# Minibinder mutations against a DUF1287 domain-containing protein

The target was a DUF1287 domain-containing protein from Pseudomonadota, possibly a single domain of the full protein. Its site consisted mostly of loops and strands bearing a mix of aromatic, aliphatic and charged side chains.

Target sequence: MLTRRSALLCGLAMPLAPAQLFKETLPWPTRLVNSARRQIGVTRTYDPAYVQLDYPMGDIPRDRGVCTDVIIRAYRDAFQIDLQKLVHEDMMEAFNSYPAIWGLTRPDRNIDHRRVPNLERFIERYGSALSTPSKVTDWKAGDLYTMRYKGSLPHIGIVSDRTSYSGTPLVIHNIGWGTSEDDIIGRFDFERRFRLSPMSLI

Starting binder, 78 residues with three helices: MDEKYIKVMNDLFEIAVKRNLKPFNGDTEKVREVFEKVLKGFRGAFEFRGLPFDDEDKEMEKKFVEMLEEFLKKYASQ

In silico complex, binder last:
């Protein structure tokens, strides 16, 4: 009496559960890099407009963003971790520990997490700020790369598991052209390396 | 001072243009529309940070326009 149960032959494809489980057990740096790489071709432009976001889990349409959104989106997608909330909450508790560059007197949940200096401080507080390597091979996939264009314009990206022809790890980032995977390590001022384990944020 | 930054940014821009041609099957008018957003994004990164957009940055912007037009002309002739 269950002719609809013949559609349960699609349910016999449920043996995919072990494959799903294996994907979820990948090392977290690999999961982060994979999530960042999936943004390539999806986030196609850079859009610096200030916007009021939903909170928590606020974002603008995924076809655009700023450089920090590559990181925000990757942590959301890979780990279900909302850096908007975490950065804002920490700035509410410890505002004086964060950069005073913008002359603000209080946090702003629409932009706290979207500013590179705030992310750098957040990672110093809850992750690891690592020494900048002397060798390009010491940059590890899943680390966070920051720099300053012309000494002043801050930028952030995710160190890739892929390398240039010269062996330099690539960086997944949006520097103005949409999310892409580019050879930039060693080419800018004030390059810094960070590590932010999702386990540090649970 | 920093001609290395100009070279790096020019290299990245070429990749960006090539990336945008593929989804539009060589529709140069669609690519031009995307490029206008790309240029806004470049200047906008300085505005978002409250930083000046100096004469070197303006010259690089002009270079990007020239490169875009050269690429679009190349693909229109194919």
């Amino acid at each position: 009496m269950l002719t609809r149960r013949s559609a349960l032959l699609c349910g016999l494809a449920m043996p995919l559960a072990p494959a799903q489980l294996f994907k979820e057990t990948l090392p977290w740096p690999t999961r982060l890099v994979n999530s960042a790489r999936r943004q390539i071709g999806v986030t196609r432009t850079y859009d610096p407009a200030y916007v009021q976001l939903d909170y928590p889990m606020g974002d603008i349409p995924r076809d655009r963003g700023v450089c920090t959104d590559v990181i925000i989106r990757a942590y959301r997608d890979a780990f279900q971790i909302d850096l908007q909330k975490l950065v804002h909450e920490d700035m509410m508790e410890a505002f004086n520990s964060y950069p005073a560059i913008w002359g603000l007197t209080r946090p702003d949940r629409n932009i706290d997490h979207r500013r590179v200096p705030n992310l750098e401080r957040f990672i110093e507080r809850y992750g690891s700020a690592l020494s900048t390597p002397s060798k390009v091979t010491d940059w590890k996939a899943g680390d966070l790369y920051t720099m300053r264009y012309k000494g002043s314009l801050p930028h952030i990206g995710i160190v890739s598991d892929r390398t240039s022809y010269s062996g330099t790890p690539l960086v997944i980032h949006n520097i103005g052209w949409g999310t892409s995977e580019d050879d930039i390590i060693g080419r800018f001022d004030f390059e810094r390396r960070f590590r932010l384990s999702p386990m540090s944020l649970i | 001072m920093d001609e290395k930054y100009i070279k790096v940014m020019n290299d990245l821009f070429e990749i960006a243009v090539k990336r945008n041609l593929k989804p539009f099957n060589g529709d140069t008018e669609k690519v031009r529309e995307v490029f206008e957003k790309v240029l806004k994004g470049f200047r906008g990164a300085f505005e978002f940070r409250g930083l000046p957009f100096d004469d070197e940055d303006k010259e690089m912007e002009k270079k990007f326009v020239e490169m875009l037009e050269e690429f679009l002309k190349k693909y229109a002739s194919q």

All structures and binding outcomes here were computed, not measured. Each mutant was made from, and compared with, the parent sequence, meaning the best design up to that point.

## The end of helix 2 and the N-terminus

The first mutation was phenylalanine 48 to leucine, where the binder's ring had rested on target Pro48, Val66 and Ile111. Predicted affinity stayed about as it was. Leucine kept target Pro48 and Ile111 but lost Val66, suggesting that a smaller hydrophobic group was enough. Phenylalanine was retained.

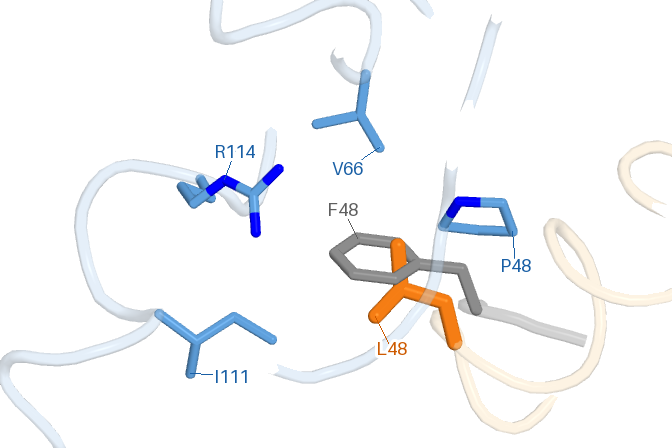
Phenylalanine 48 to leucine, with the old side chain in gray, the new one in orange, and target Pro48, Val66, Ile111 and Arg114 in blue. These views use one predicted model apiece and draw its polar contacts as dashes; the text counts only contacts that most of the models share.

Aspartate 2 to serine altered a binder residue with no stable target contact. Swapping in serine gave a far stronger predicted binder, which became the parent sequence. Serine made no stable contact either, but binder Tyr5 gained a hydrogen bond to the backbone of target Lys150, and binder Phe42 reached target Tyr149. The effect was presumably indirect, perhaps through how the start of helix 1 settled.

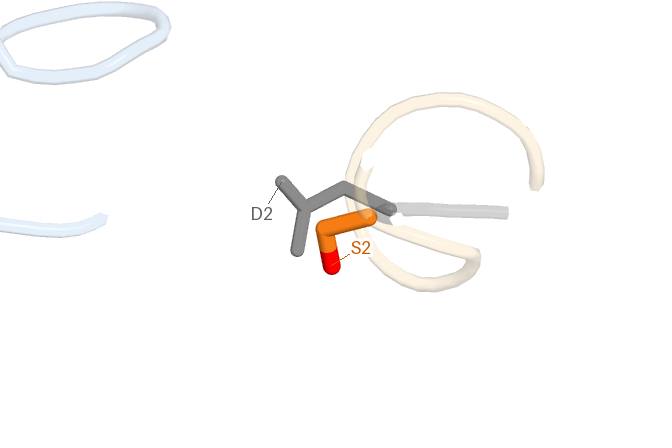
Aspartate 2 to serine, with no target residue near enough to be drawn.

Arginine 49 to asparagine replaced a residue that hydrogen-bonded to target Tyr46, bonded through its backbone to target Trp102, and lay against target Leu153 and Pro154. This mutant's modelled binding was stronger than that of the parent sequence, and it was carried forward. Asparagine kept all but the Tyr46 bond, while binder Phe48 gained a backbone hydrogen bond to target Arg115. A shorter, neutral side chain may have sat more easily near that positive charge.

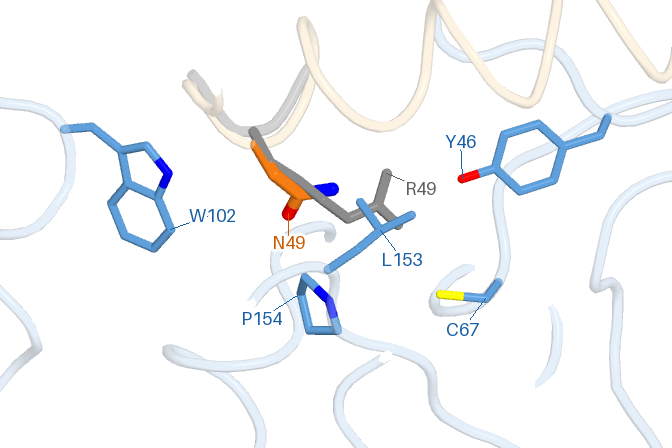
Arginine 49 to asparagine, with target Tyr46, Trp102, Leu153 and Pro154.

## Around target Tyr149, Lys150, Leu153 and Trp102

Tyrosine 5 to phenylalanine removed a hydroxyl from a residue that touched target Tyr149, Lys150 and Phe188 and hydrogen-bonded to Asp189 and the Lys150 backbone. The mutation was a non-event for predicted binding and was not kept. Phenylalanine lost both bonds and lay against target Met147, Tyr149 and Phe188, so hydrophobic contact may have compensated.

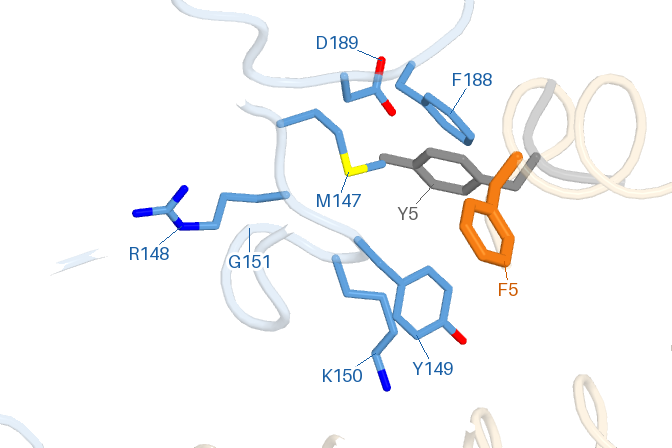
Tyrosine 5 to phenylalanine, with target Met147, Tyr149, Lys150, Phe188 and Asp189.

Leucine 51 to valine shortened a binder loop residue resting on target Ser152 and Leu153. When the binder took on valine, its predicted engagement was severely impaired, so leucine stayed. Valine touched the same two residues, but contacts shifted elsewhere, and binder Phe42 left target Tyr149. The shorter, beta-branched side chain may have changed how the binder was seated.

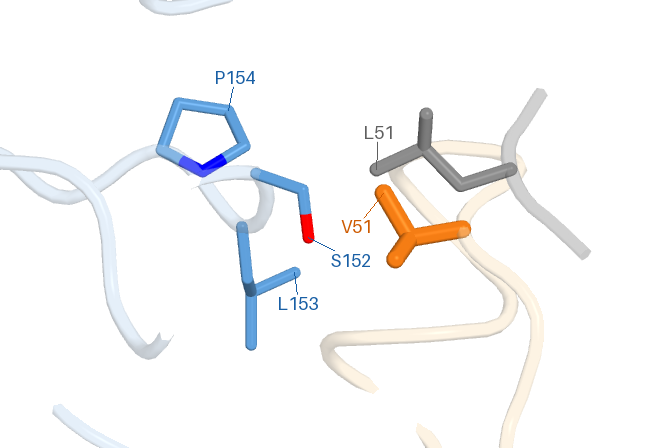
Leucine 51 to valine, with target Ser152, Leu153 and Pro154.

Phenylalanine 46 to histidine changed a helix 2 ring that contacted target Tyr149 and Leu153. With histidine in place, computed binding was weaker than for the parent sequence, and the mutant was dropped. Histidine kept only Leu153. Its smaller, more polar ring probably suited this hydrophobic patch less well.

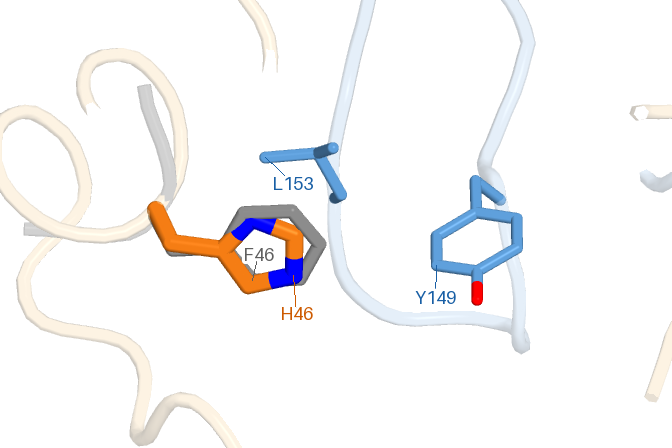
Phenylalanine 46 to histidine, with target Tyr149 and Leu153.

Glutamate 56 to glutamine neutralized a helix 3 residue that lay against target Lys150 and formed a salt bridge with it. This left predicted affinity about the same, and glutamate was retained. Glutamine only grazed the lysine. Binder Asp54 and Asp57 may have supplied enough negative charge without it.

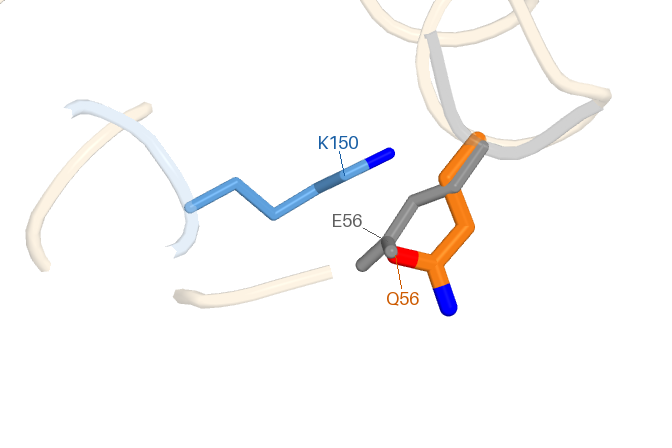
Glutamate 56 to glutamine, with target Lys150.

Glycine 50 to methionine added a side chain where the binder loop just brushed target Trp102. After the swap, the binder was expected to bind much like the parent sequence, so glycine stayed. Methionine did settle against Trp102, but the cost of ordering a flexible side chain may have offset that contact.

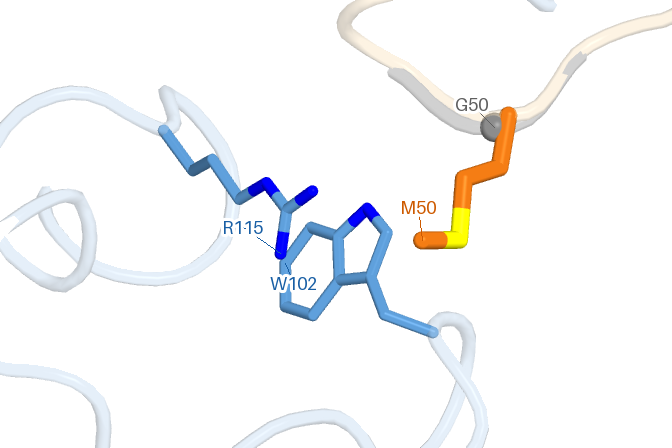
Glycine 50 to methionine, with target Trp102 and Arg115.

Phenylalanine 46 to tyrosine returned to the binder ring touching target Tyr149 and Leu153. This mutant's modelled binding was on par with that of the parent sequence, and it was not adopted. Like histidine, tyrosine kept only Leu153, so losing Tyr149 could not by itself explain the histidine result. Ring size and hydrophobicity seemed the likelier requirements.

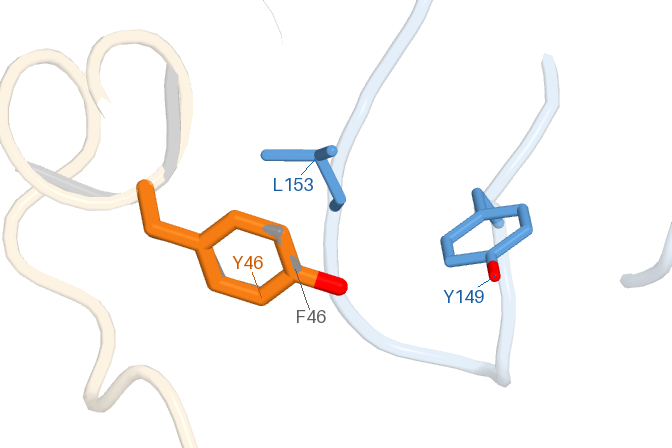
Phenylalanine 46 to tyrosine, with target Tyr149 and Leu153.

Aspartate 57 to glutamate lengthened a helix 3 side chain that formed a salt bridge with target Lys150. It amounted to a large loss for predicted binding and was discarded. The bridge survived, but binder Lys4 left target Arg187 and Phe188, and binder Tyr5 lost its bond to the Lys150 backbone. Accommodating the extra methylene may have displaced helix 1.

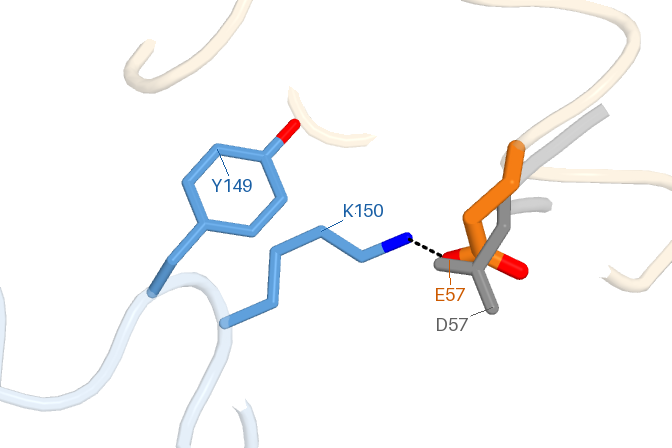
Aspartate 57 to glutamate, with target Tyr149 and Lys150.

## The target loops bearing Trp177, Tyr46 and Phe188

Valine 38 to tyrosine enlarged a helix 2 residue sitting against target Gly176 and Trp177. Once the binder carried tyrosine, its engagement was predicted to be impaired, and valine stayed. Tyrosine kept both contacts and added a hydrogen bond to the Trp177 backbone. The contacts did not explain the loss, though the ring may have been too bulky.

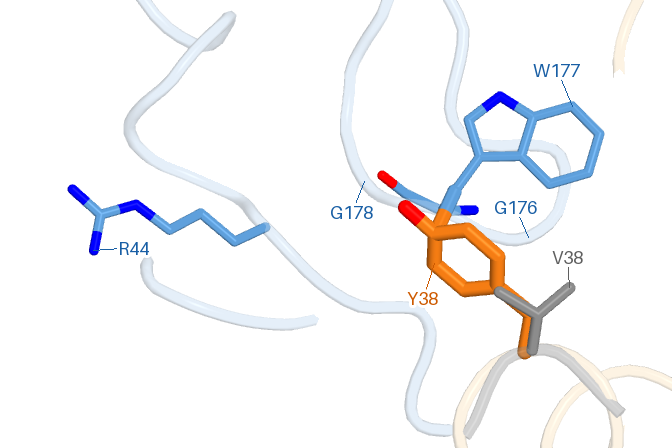
Valine 38 to tyrosine, with target Arg44, Gly176, Trp177 and Gly178.

Alanine 16 to glycine removed a helix 1 methyl group that touched target Trp177. With glycine in place, computed binding was about the same as for the parent sequence, which was retained. Glycine hardly reached Trp177, but binder Val34 gained contact with it and may have compensated.

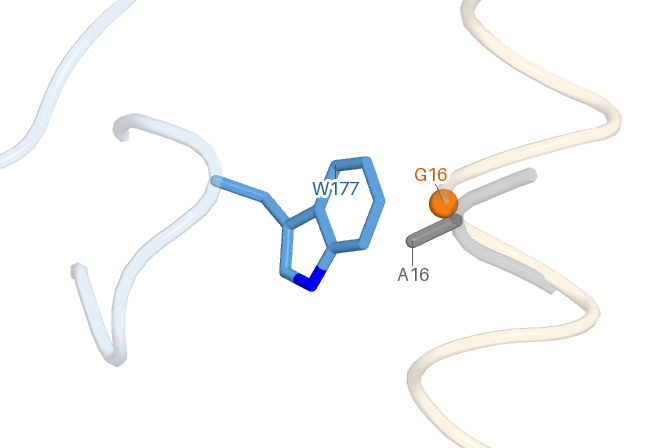
Alanine 16 to glycine, with target Trp177.

Glycine 41 to leucine added bulk where helix 2 skimmed target Tyr46 and Pro48. The mutation weakened predicted affinity and was not kept. Leucine made fuller contact with both, while binder Tyr5 lost its hydrogen bonds to target Lys150 and Asp189. Filling this gap may have tilted the binder away from contacts elsewhere.

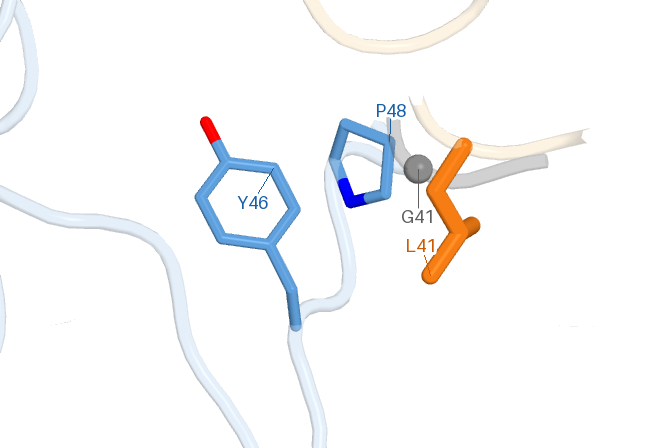
Glycine 41 to leucine, with target Tyr46 and Pro48.

One mutant combined proline 23 to arginine in helix 1 with leucine 68 to phenylalanine in helix 3, where neither old residue had a stable target contact. With both swapped in, the binder was predicted to bind more strongly and became the parent sequence. Binder Phe68, Val34 and Phe35 all gained contact with target Trp177, whereas binder Arg23 sat near the like charge of target Arg44. Better enclosure of the tryptophan or removal of a proline from the helix could have helped, but neither mutation was tested alone.

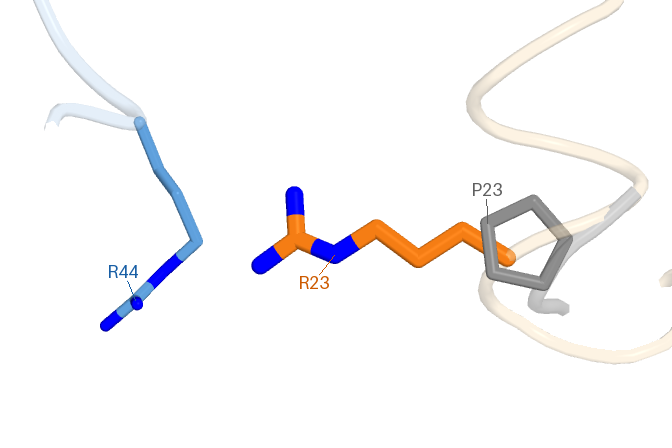
Proline 23 to arginine, with target Arg44.

Tyrosine 5 to arginine replaced a binder ring that by then lay against target Tyr149 and Phe188. Modelled binding for this mutant was comparable to that of the parent sequence, and tyrosine stayed. Arginine touched target Tyr149 and Lys150, its long aliphatic stem perhaps standing in for the ring.

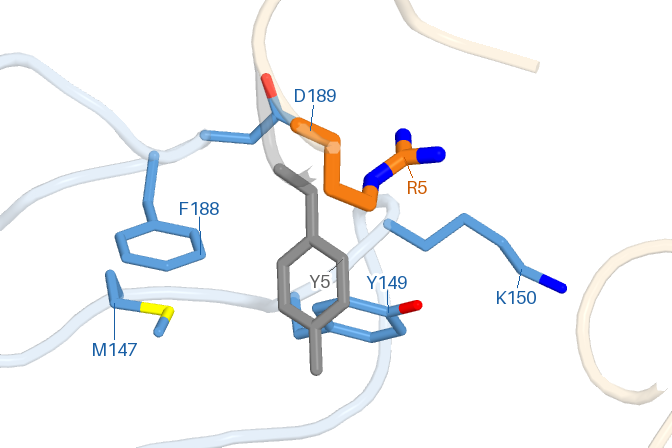
Tyrosine 5 to arginine, with target Met147, Tyr149, Lys150, Phe188 and Asp189.

Valine 38 to threonine introduced a hydroxyl where the binder met target Gly176 and Trp177. It made little difference to predicted binding and was not carried forward. Threonine kept both contacts and hydrogen-bonded to the Gly176 backbone. Taken with the tyrosine mutant, this suggested that size mattered more here than an added hydrogen bond.

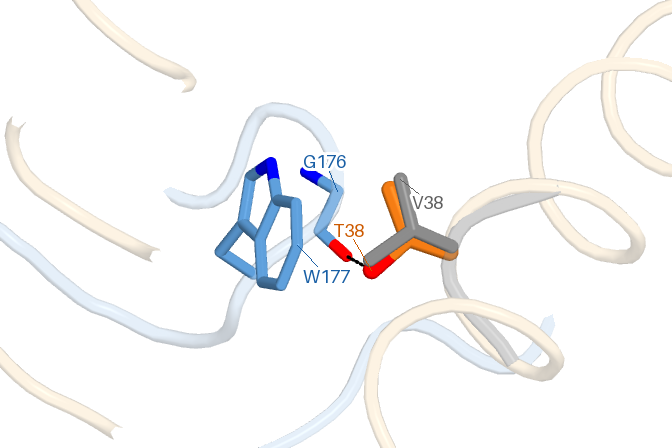
Valine 38 to threonine, with target Gly176 and Trp177.

## The whole interface

The best design carried aspartate 2 to serine, proline 23 to arginine, arginine 49 to asparagine and leucine 68 to phenylalanine. Its predicted binding was far better than that of the starting binder, and its interface was modelled with confidence.

Final sequence: MSEKYIKVMNDLFEIAVKRNLKRFNGDTEKVREVFEKVLKGFRGAFEFNGLPFDDEDKEMEKKFVEMFEEFLKKYASQ

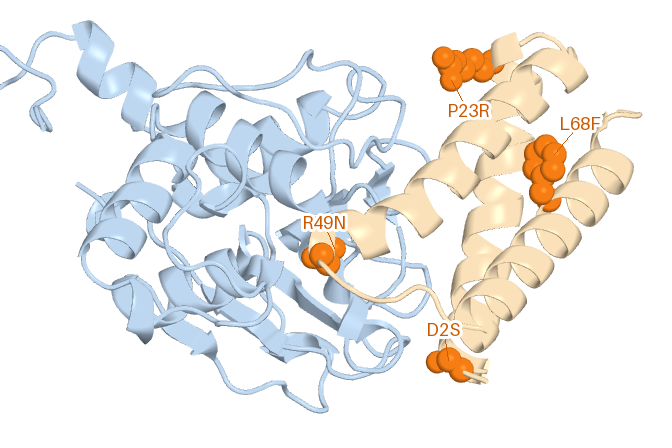
The final complex, with the target in pale blue, the binder in pale orange, and side chains that differ from the start as orange spheres.

The predictions favored a binder that surrounded target Trp177 with hydrophobic side chains, here Phe13, Ala16, Val34, Phe35, Val38 and Phe68, the last introduced together with Arg23. Against target Leu153, they favored leucine at binder position 51 and a large aromatic ring at 46. Target Lys150 was met by binder Asp54, Glu56 and Asp57, with the short aspartate preferred at 57 and the charge at 56 dispensable. Serine was favored over aspartate at binder position 2, and asparagine over arginine at 49, while positions 5, 16, 48 and 50 tolerated the substitutions tried.

The predictions argued against bulky side chains at binder positions 38 and 41, histidine at 46 and, most strongly, valine at 51 and glutamate at 57. Those two conservative mutations kept their local contacts while others shifted, so a mutation was best judged across the whole interface.